# Minibinder design against an Actinokineospora UspA protein

The target was the nucleotide-binding universal stress UspA family protein from Actinokineospora auranticolor.

Target sequence: MGVPGAKDGVAVVVVGIDGSQSAMNAFAWATGLARREQARLVLVFVEALTNPAYWTGVSVAGAQEAAAAYVDELRLDATRYLDPIGVPWDVVHLRGDPARGLESVAEEVAADCVVIGRSHHGGRVARSLIAEAARPVVVVP

Starting binder: MQRRVPAGDYTAGFMVDPNSFDNSPYYAGVILDNETGAIVDDADTAAPDASDLVDEIVDRLDGLDADEARAAFEALLEEYAR

Predicted starting complex, target first:
Amino acid sequence: MGVPGAKDGVAVVVVGIDGSQSAMNAFAWATGLARREQARLVLVFVEALTNPAYWTGVSVAGAQEAAAAYVDELRLDATRYLDPIGVPWDVVHLRGDPARGLESVAEEVAADCVVIGRSHHGGRVARSLIAEAARPVVVVP
Amino acid sequence: MQRRVPAGDYTAGFMVDPNSFDNSPYYAGVILDNETGAIVDDADTAAPDASDLVDEIVDRLDGLDADEARAAFEALLEEYAR
Repeated sequence: MGVPGAKDGVAVVVVGIDGSQSAMNAFAWATGLARREQARLVLVFVEALTNPAYWTGVSVAGAQEAAAAYVDELRLDATRYLDPIGVPWDVVHLRGDPARGLESVAEEVAADCVVIGRSHHGGRVARSLIAEAARPVVVVP
Repeated sequence: MQRRVPAGDYTAGFMVDPNSFDNSPYYAGVILDNETGAIVDDADTAAPDASDLVDEIVDRLDGLDADEARAAFEALLEEYAR
């Protein structure tokens, strides 16, 4: 927050979304923060091989189609829940390592913090981001 | 590309994705509950570096033969490389 060129406070919040209940809790928390700070909320979904779709006998193409459909639903949800309260938002969809993906997006958008659920990708993402933290990380139960 | 190694009521699952967002290989390991077919909560791991992946799964899943798990993962890597 005190670094050169950074806003004092919060202008951009990245939130990790993986479809879990803790990710929904993280989304709610991040939305509240973004509203109070008049910040932009960037929702990041990293399609990971640990995603259950890859293990249920669905083909890789089928798993990717399901992920794309989920992202479409996420955009509809953001429109429904964020637009009425005046929180600007974007949705980013990546495929790969969730922690590396979240950090990459956070760097690109100059995020002031990254918000994730405690069990985001089984908790591994929280541990990885904390271990190599370049910015504040908020872990929501 | 998957390999699965049973260990009692559970199964260790390994997968590789060569085409992640940064064009690096991406490796995943999970523990599957044989009764439900679902990934055990908090029992998955993923890394761009394979060196610790198998060890983490072996450490978390009692009864998993470490040599068998390592061989399965190496077989997966060989299939991907060919």

All structures and binding outcomes here were computed, and none was measured.

## Strand 2 and the loop facing target R100

With D17E, A46D and D52P, the binder was predicted to rank far above the starting design. Binder D46 traded a backbone hydrogen bond to target R124 for a salt bridge with R100, and P52 made no steady contact. Binder position 17 lost its salt bridge to target R95, while binder N19 and S20 gained hydrogen bonds to the target backbone at D97 and R95. No single mutation could be credited from this variant, and all three were carried forward.

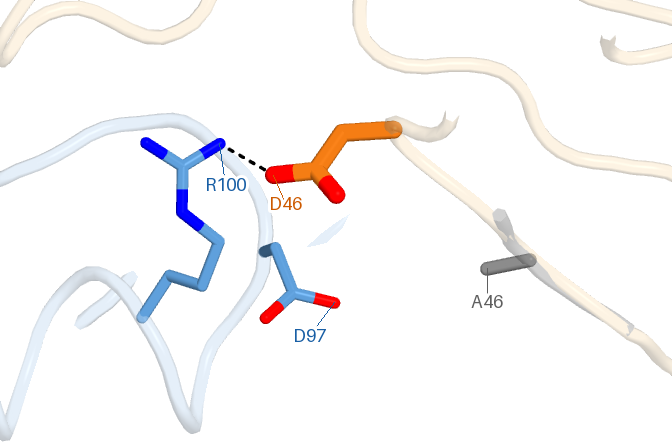
A46D beside target D97 and R100, with the old binder laid onto the new pose, the old side chain gray, the new one orange and target residues blue. Only one of the repeated predictions is pictured each time, with dashes for its possible hydrogen bonds; the description keeps to bonds found in a majority of the models.

## Strand 1 and the loop near target T56

It seemed from the prediction that V5I, placed in the best design so far, favored binding. Neither side chain made steady contact with the target, but binder Y26 gained a hydrogen bond to the backbone of target L49, so the effect may have been indirect. I5 was kept.

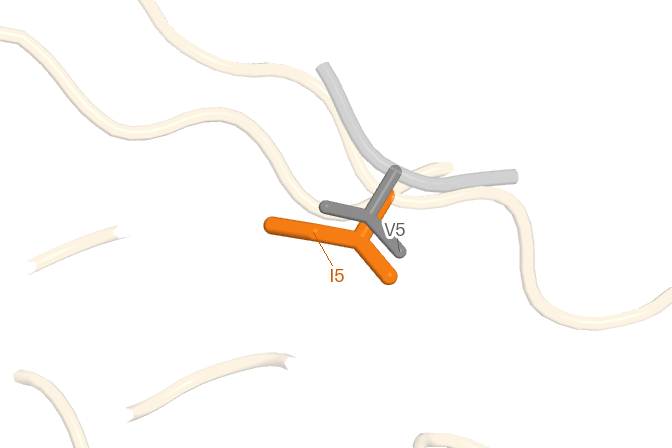
V5I, with no target residue close enough to be drawn.

Due to G37T, the modelled interaction was undermined. Both glycine and threonine only grazed target T56 from this loop, so the contacts did not explain the loss. The variant was dropped.

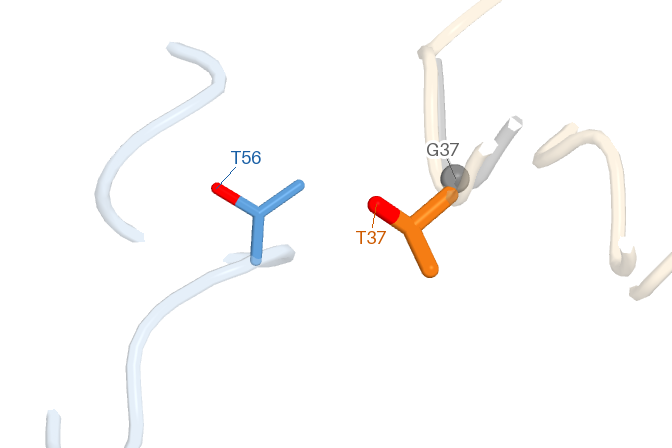
G37T beside target T56.

## Around target L94 to S104

From what the model said, N19E, F21E and D44Q together likely diminished binding greatly. Binder E19 lost the hydrogen bond to target D97, and E21 gave up the ring's packing against target L94, R100, G101 and S104. Binder Q44 still met target T50, but binder D22 lost its salt bridge to R100. Replacing a well-packed aromatic ring with a charge plausibly contributed, and none of the mutations was kept.

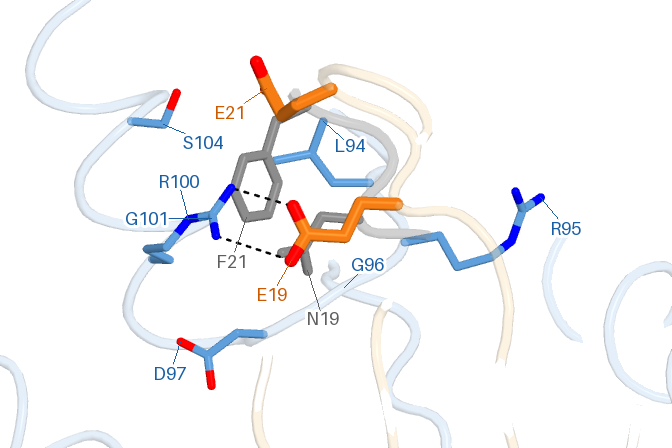
F21E and N19E among target L94, R95, D97, R100 and S104.

The S24D mutant looked like a step backward in the prediction. Binder D24, on strand 3, gained a salt bridge to target R100, but binder Y26 lost its hydrogen bond to target L49 and binder D44 its packing against T50. The added charge pair apparently did not repay those losses, so S24 stayed.

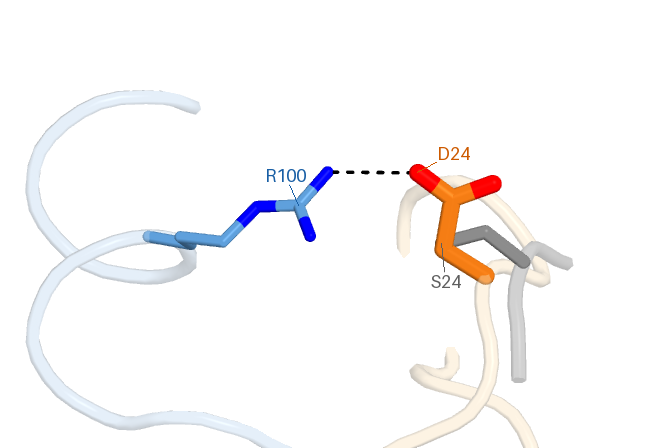
S24D beside target R100.

## The loop near target T56 and the binder's helical side

With G37T, A71D and L77V, the binder was predicted to rank below the best design so far. Binder T37 stayed at the fringe of target T56, and neither helix 2 position engaged the target. The hydrogen bond from binder Y26 to target L49 disappeared, a possible indirect cost. The variant was set aside.

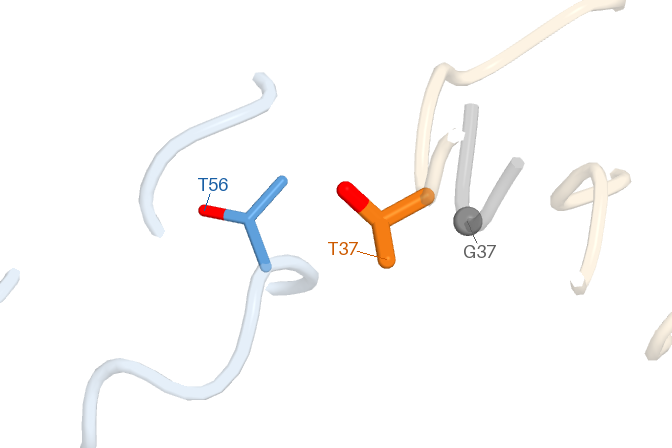
G37T near target T56.

It seemed that G37T, L61F and L77V, placed together in the best design so far, favored predicted binding. Binder T37 still only brushed target T56, and F61 and V77 had no steady target partner, leaving the gain unexplained by contacts. L61F might have altered the binder's internal packing, but it was never tried alone. All three were carried forward.

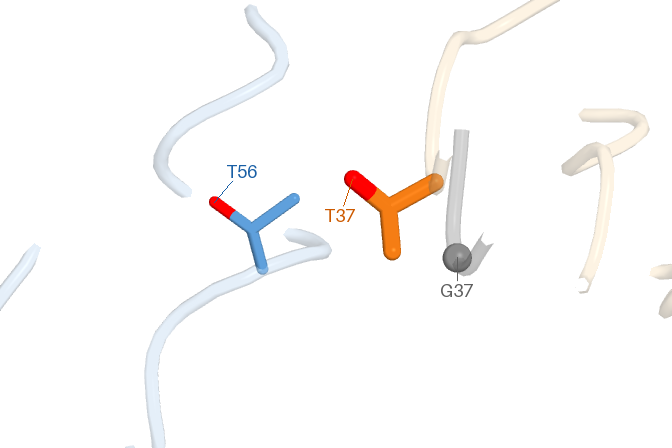
G37T with target T56.

## The sheet and loops facing target L49, W55 and R95

Due to R4V, P18V and N19T, the modelled interaction was severely undermined. Binder R4 and N19 had hydrogen-bonded to the target backbone at W55 and D97, and both bonds vanished. Binder T19 rested against target G96 instead, while position 18 stayed marginal to R95. The lost bonds were a likely cause, and the mutations were discarded.

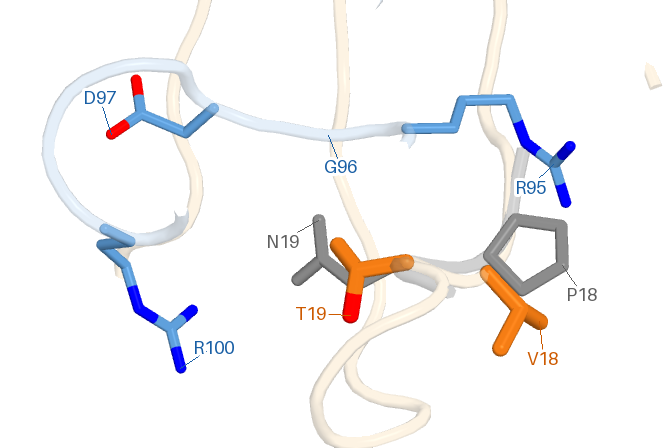
N19T and P18V beside target R95, G96, D97 and R100.

According to the model, the reversion E17D likely diminished binding greatly. Aspartate kept contact with target L49 and restored the salt bridge to R95, and binder F21 regained its backbone bond to that arginine. However, binder N19 and S20 lost their hydrogen bonds to the target backbone. The longer glutamate apparently allowed a better arrangement of these neighbors, and it was retained.

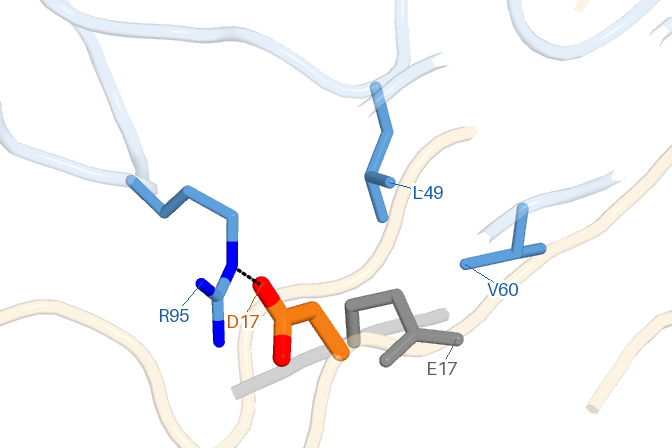
E17D beside target L49, V60 and R95.

Honestly, the E17V, Y26I and V30W mutant looked like a large step backward in the prediction. The binder could not be placed reliably, so its new contacts were unknown. Binder Y26 had spanned target A48, L49, G96 and D97, a role that isoleucine, without a ring or hydroxyl, probably could not fill. The other mutations may also have mattered, and none was kept.

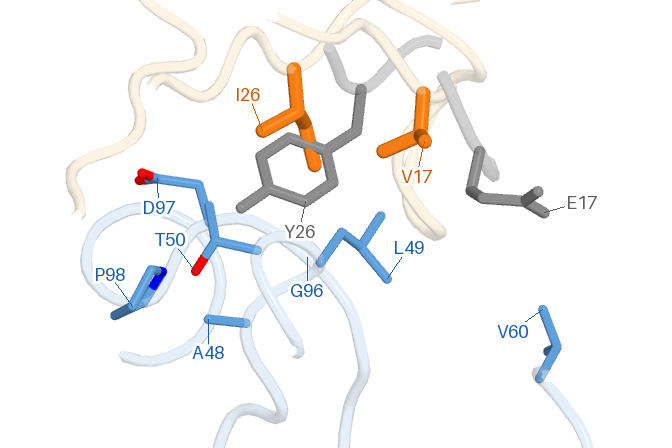
Y26I and E17V with target A48, L49, G96 and D97.

## Strand 4 near target T50 and R124

With D44S, the binder was predicted to rank far below the best design so far. Binder D44 had leaned on target T50 and formed a salt bridge with R124, and the short, neutral serine did neither. Those contacts seemed to outweigh any repulsion from nearby target D97, so D44 stayed.

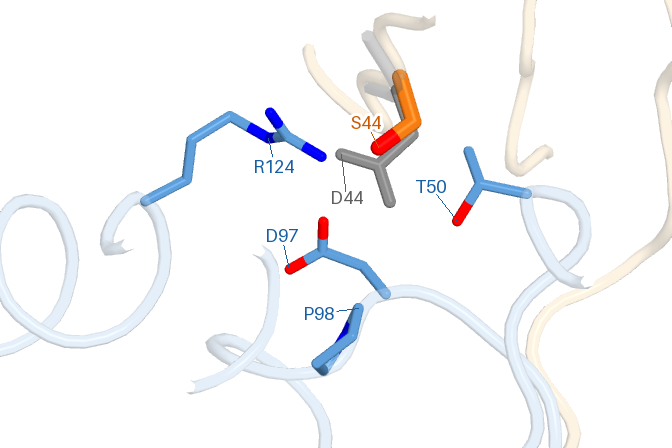
D44S among target T50, D97, P98 and R124.

## The sheet face and its flanking loops

It seemed that E17M, T37G and A47D, placed in the best design so far, were highly unfavorable to predicted binding. Binder M17 touched target R95 as well as L49, position 37 remained peripheral to target T56, and position 47 had no steady partner. These contacts did not account for so large a drop. The variant was dropped.

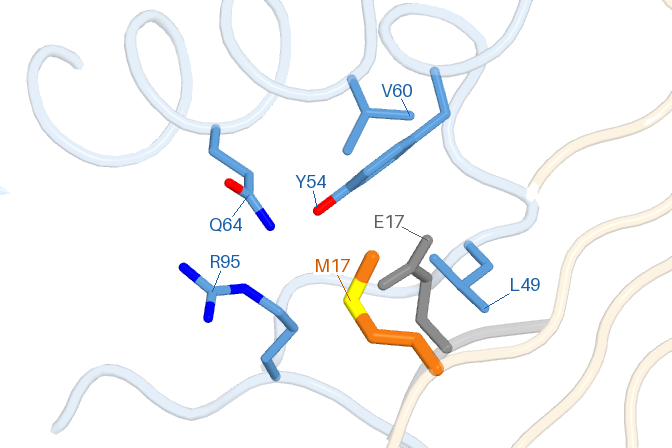
E17M among target L49, Y54, V60, Q64 and R95.

Due to F14Y, A28E and L32V, the computed interaction was badly weakened. Binder E28 put a charge against hydrophobic target L49, V32 no longer reached target W55, and position 14 stayed at that tryptophan's edge. Binder Y26 also lost its hydrogen bond. New contacts from binder Q2 and R4 apparently could not offset the disturbed hydrophobic patch, and nothing was kept.

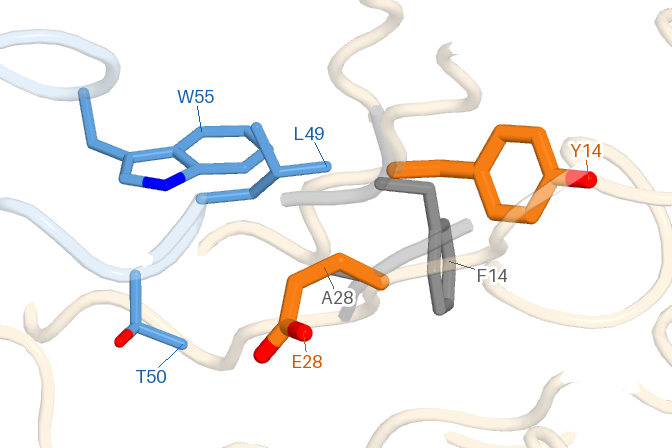
A28E and F14Y beside target L49, T50 and W55.

From what the model said, F21H, T37I and I39Q likely reduced binding sharply. No trustworthy complex emerged. Binder F21 had lain against target R100 and G101, and binder I39 against target P52, so making both more polar may have removed useful packing. The mutations were discarded.

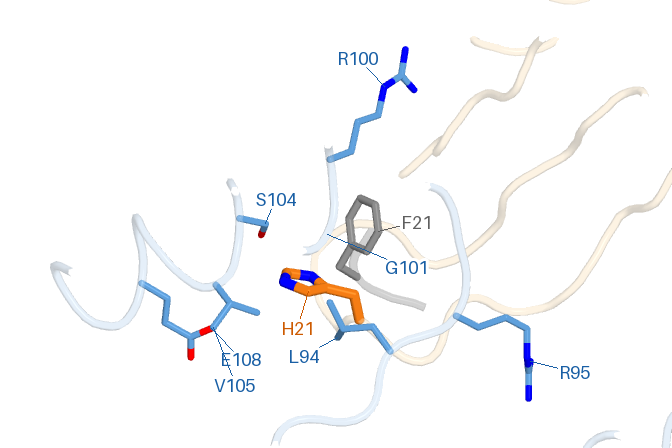
F21H with target L94, R100, G101 and S104.

The A28P, A43Q and T45M mutant looked like a major predicted setback. Its position on the target was uncertain. Binder A43 and T45 had been marginal contacts, whereas A28 had sat against target L49. Proline lacks a backbone amide hydrogen and may have disrupted strand 3, though this was not isolated. The variant was set aside.

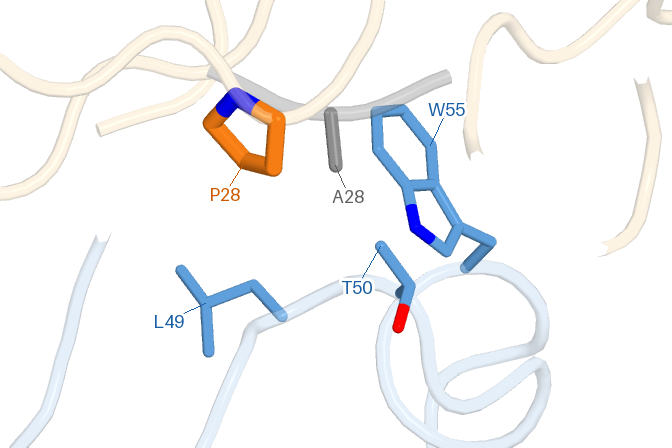
A28P with target L49, T50 and W55.

## Around target R95 to R100

With D46Y, the binder was expected to rank far below the best design so far. Tyrosine still contacted target D97 and R100 but could not form the salt bridge to R100. This suggested that charge mattered more than bulk here, and binder D46 stayed.

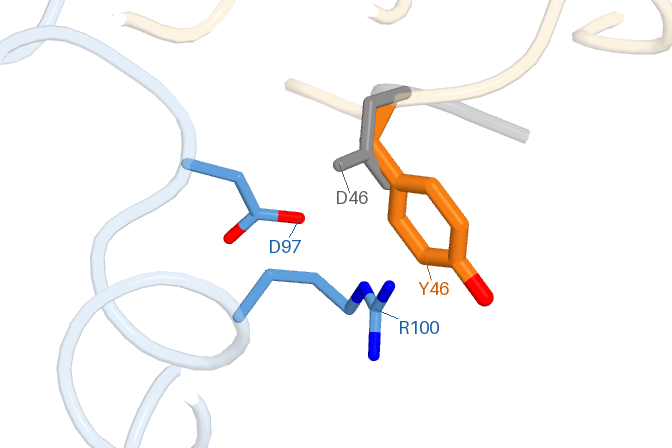
D46Y beside target D97 and R100.

It seemed from the model that F21L was unfavorable to binding. Leucine kept target R100 and reached L94 and S104, but left G101. Despite some new contacts nearby, binder N19 lost its hydrogen bond to target D97. The flat ring perhaps seated this loop better, and binder F21 was retained.

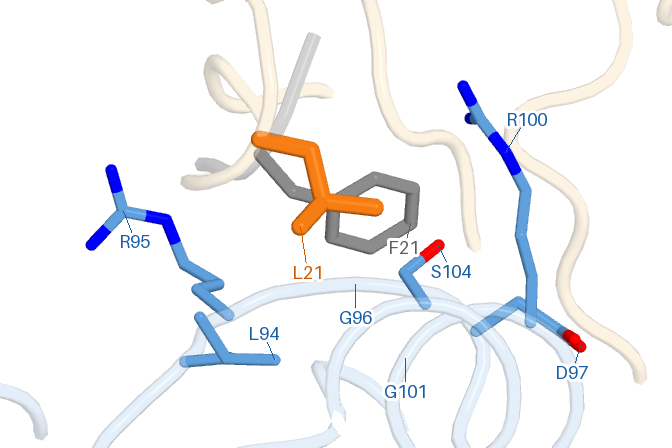
F21L among target L94, D97, R100, G101 and S104.

Due to R4L, S20W and Y26Q, the predicted interaction was severely undermined. The model found no dependable binding arrangement. The three original binder residues had hydrogen-bonded to the target backbone at W55, R95 and L49, respectively, so several anchors were probably disturbed at once. None of the mutations was kept.

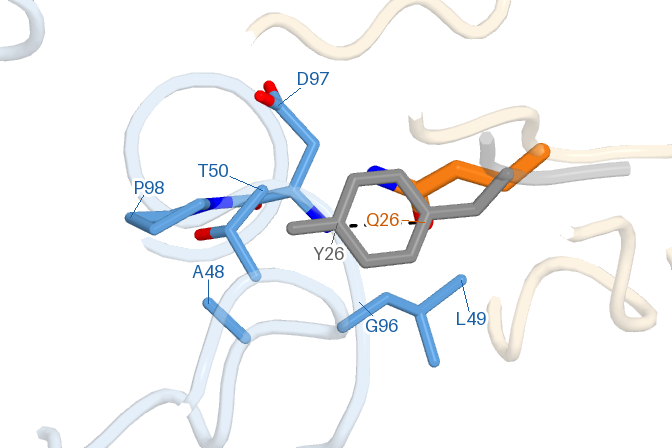
Y26Q with target A48, L49, G96 and D97.

## The whole interface

The best design overall carried V5I, D17E, G37T, A46D, D52P, L61F and L77V. It was predicted to bind far better than the start, with a confidently modelled interface.

Final binder: MQRRIPAGDYTAGFMVEPNSFDNSPYYAGVILDNETTAIVDDADTDAPDASPLVDEIVDRFDGLDADEARAAFEALVEEYAR

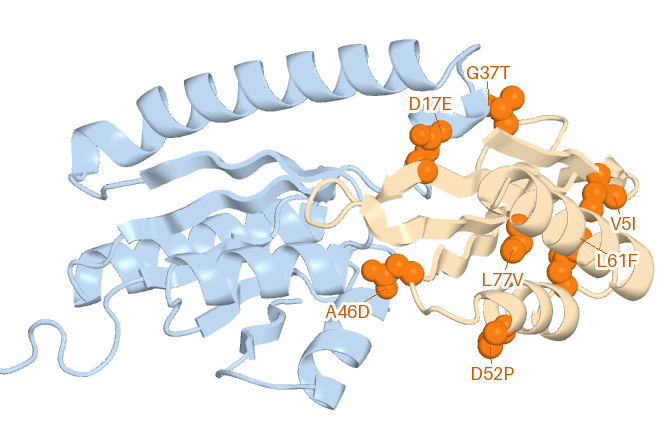
The final complex, with the target pale blue, the binder pale orange and side chains that differ from the start as orange spheres.

The predictions favored a largely nonpolar face over target L49, P52, Y54 and W55, supplied by binder M15, a small A28, V30, L32 and I39. They also favored aromatic rings at binder F21, against target R100 and G101, and at binder Y26, between target L49 and G96. Binder R4, N19, S20 and Y26 supplied hydrogen bonds to the target backbone, although these positions were only mutated in combinations.

Single mutations gave the clearest support to three acidic binder residues: glutamate rather than aspartate at 17, D44 facing target R124, and D46 facing target R100. Variants that put charge or proline into the nonpolar face, or made F21 polar, fared poorly in the model. The predictions also disfavored salt bridges gained at the expense of hydrogen bonds to the target backbone, as with binder D17 and D24.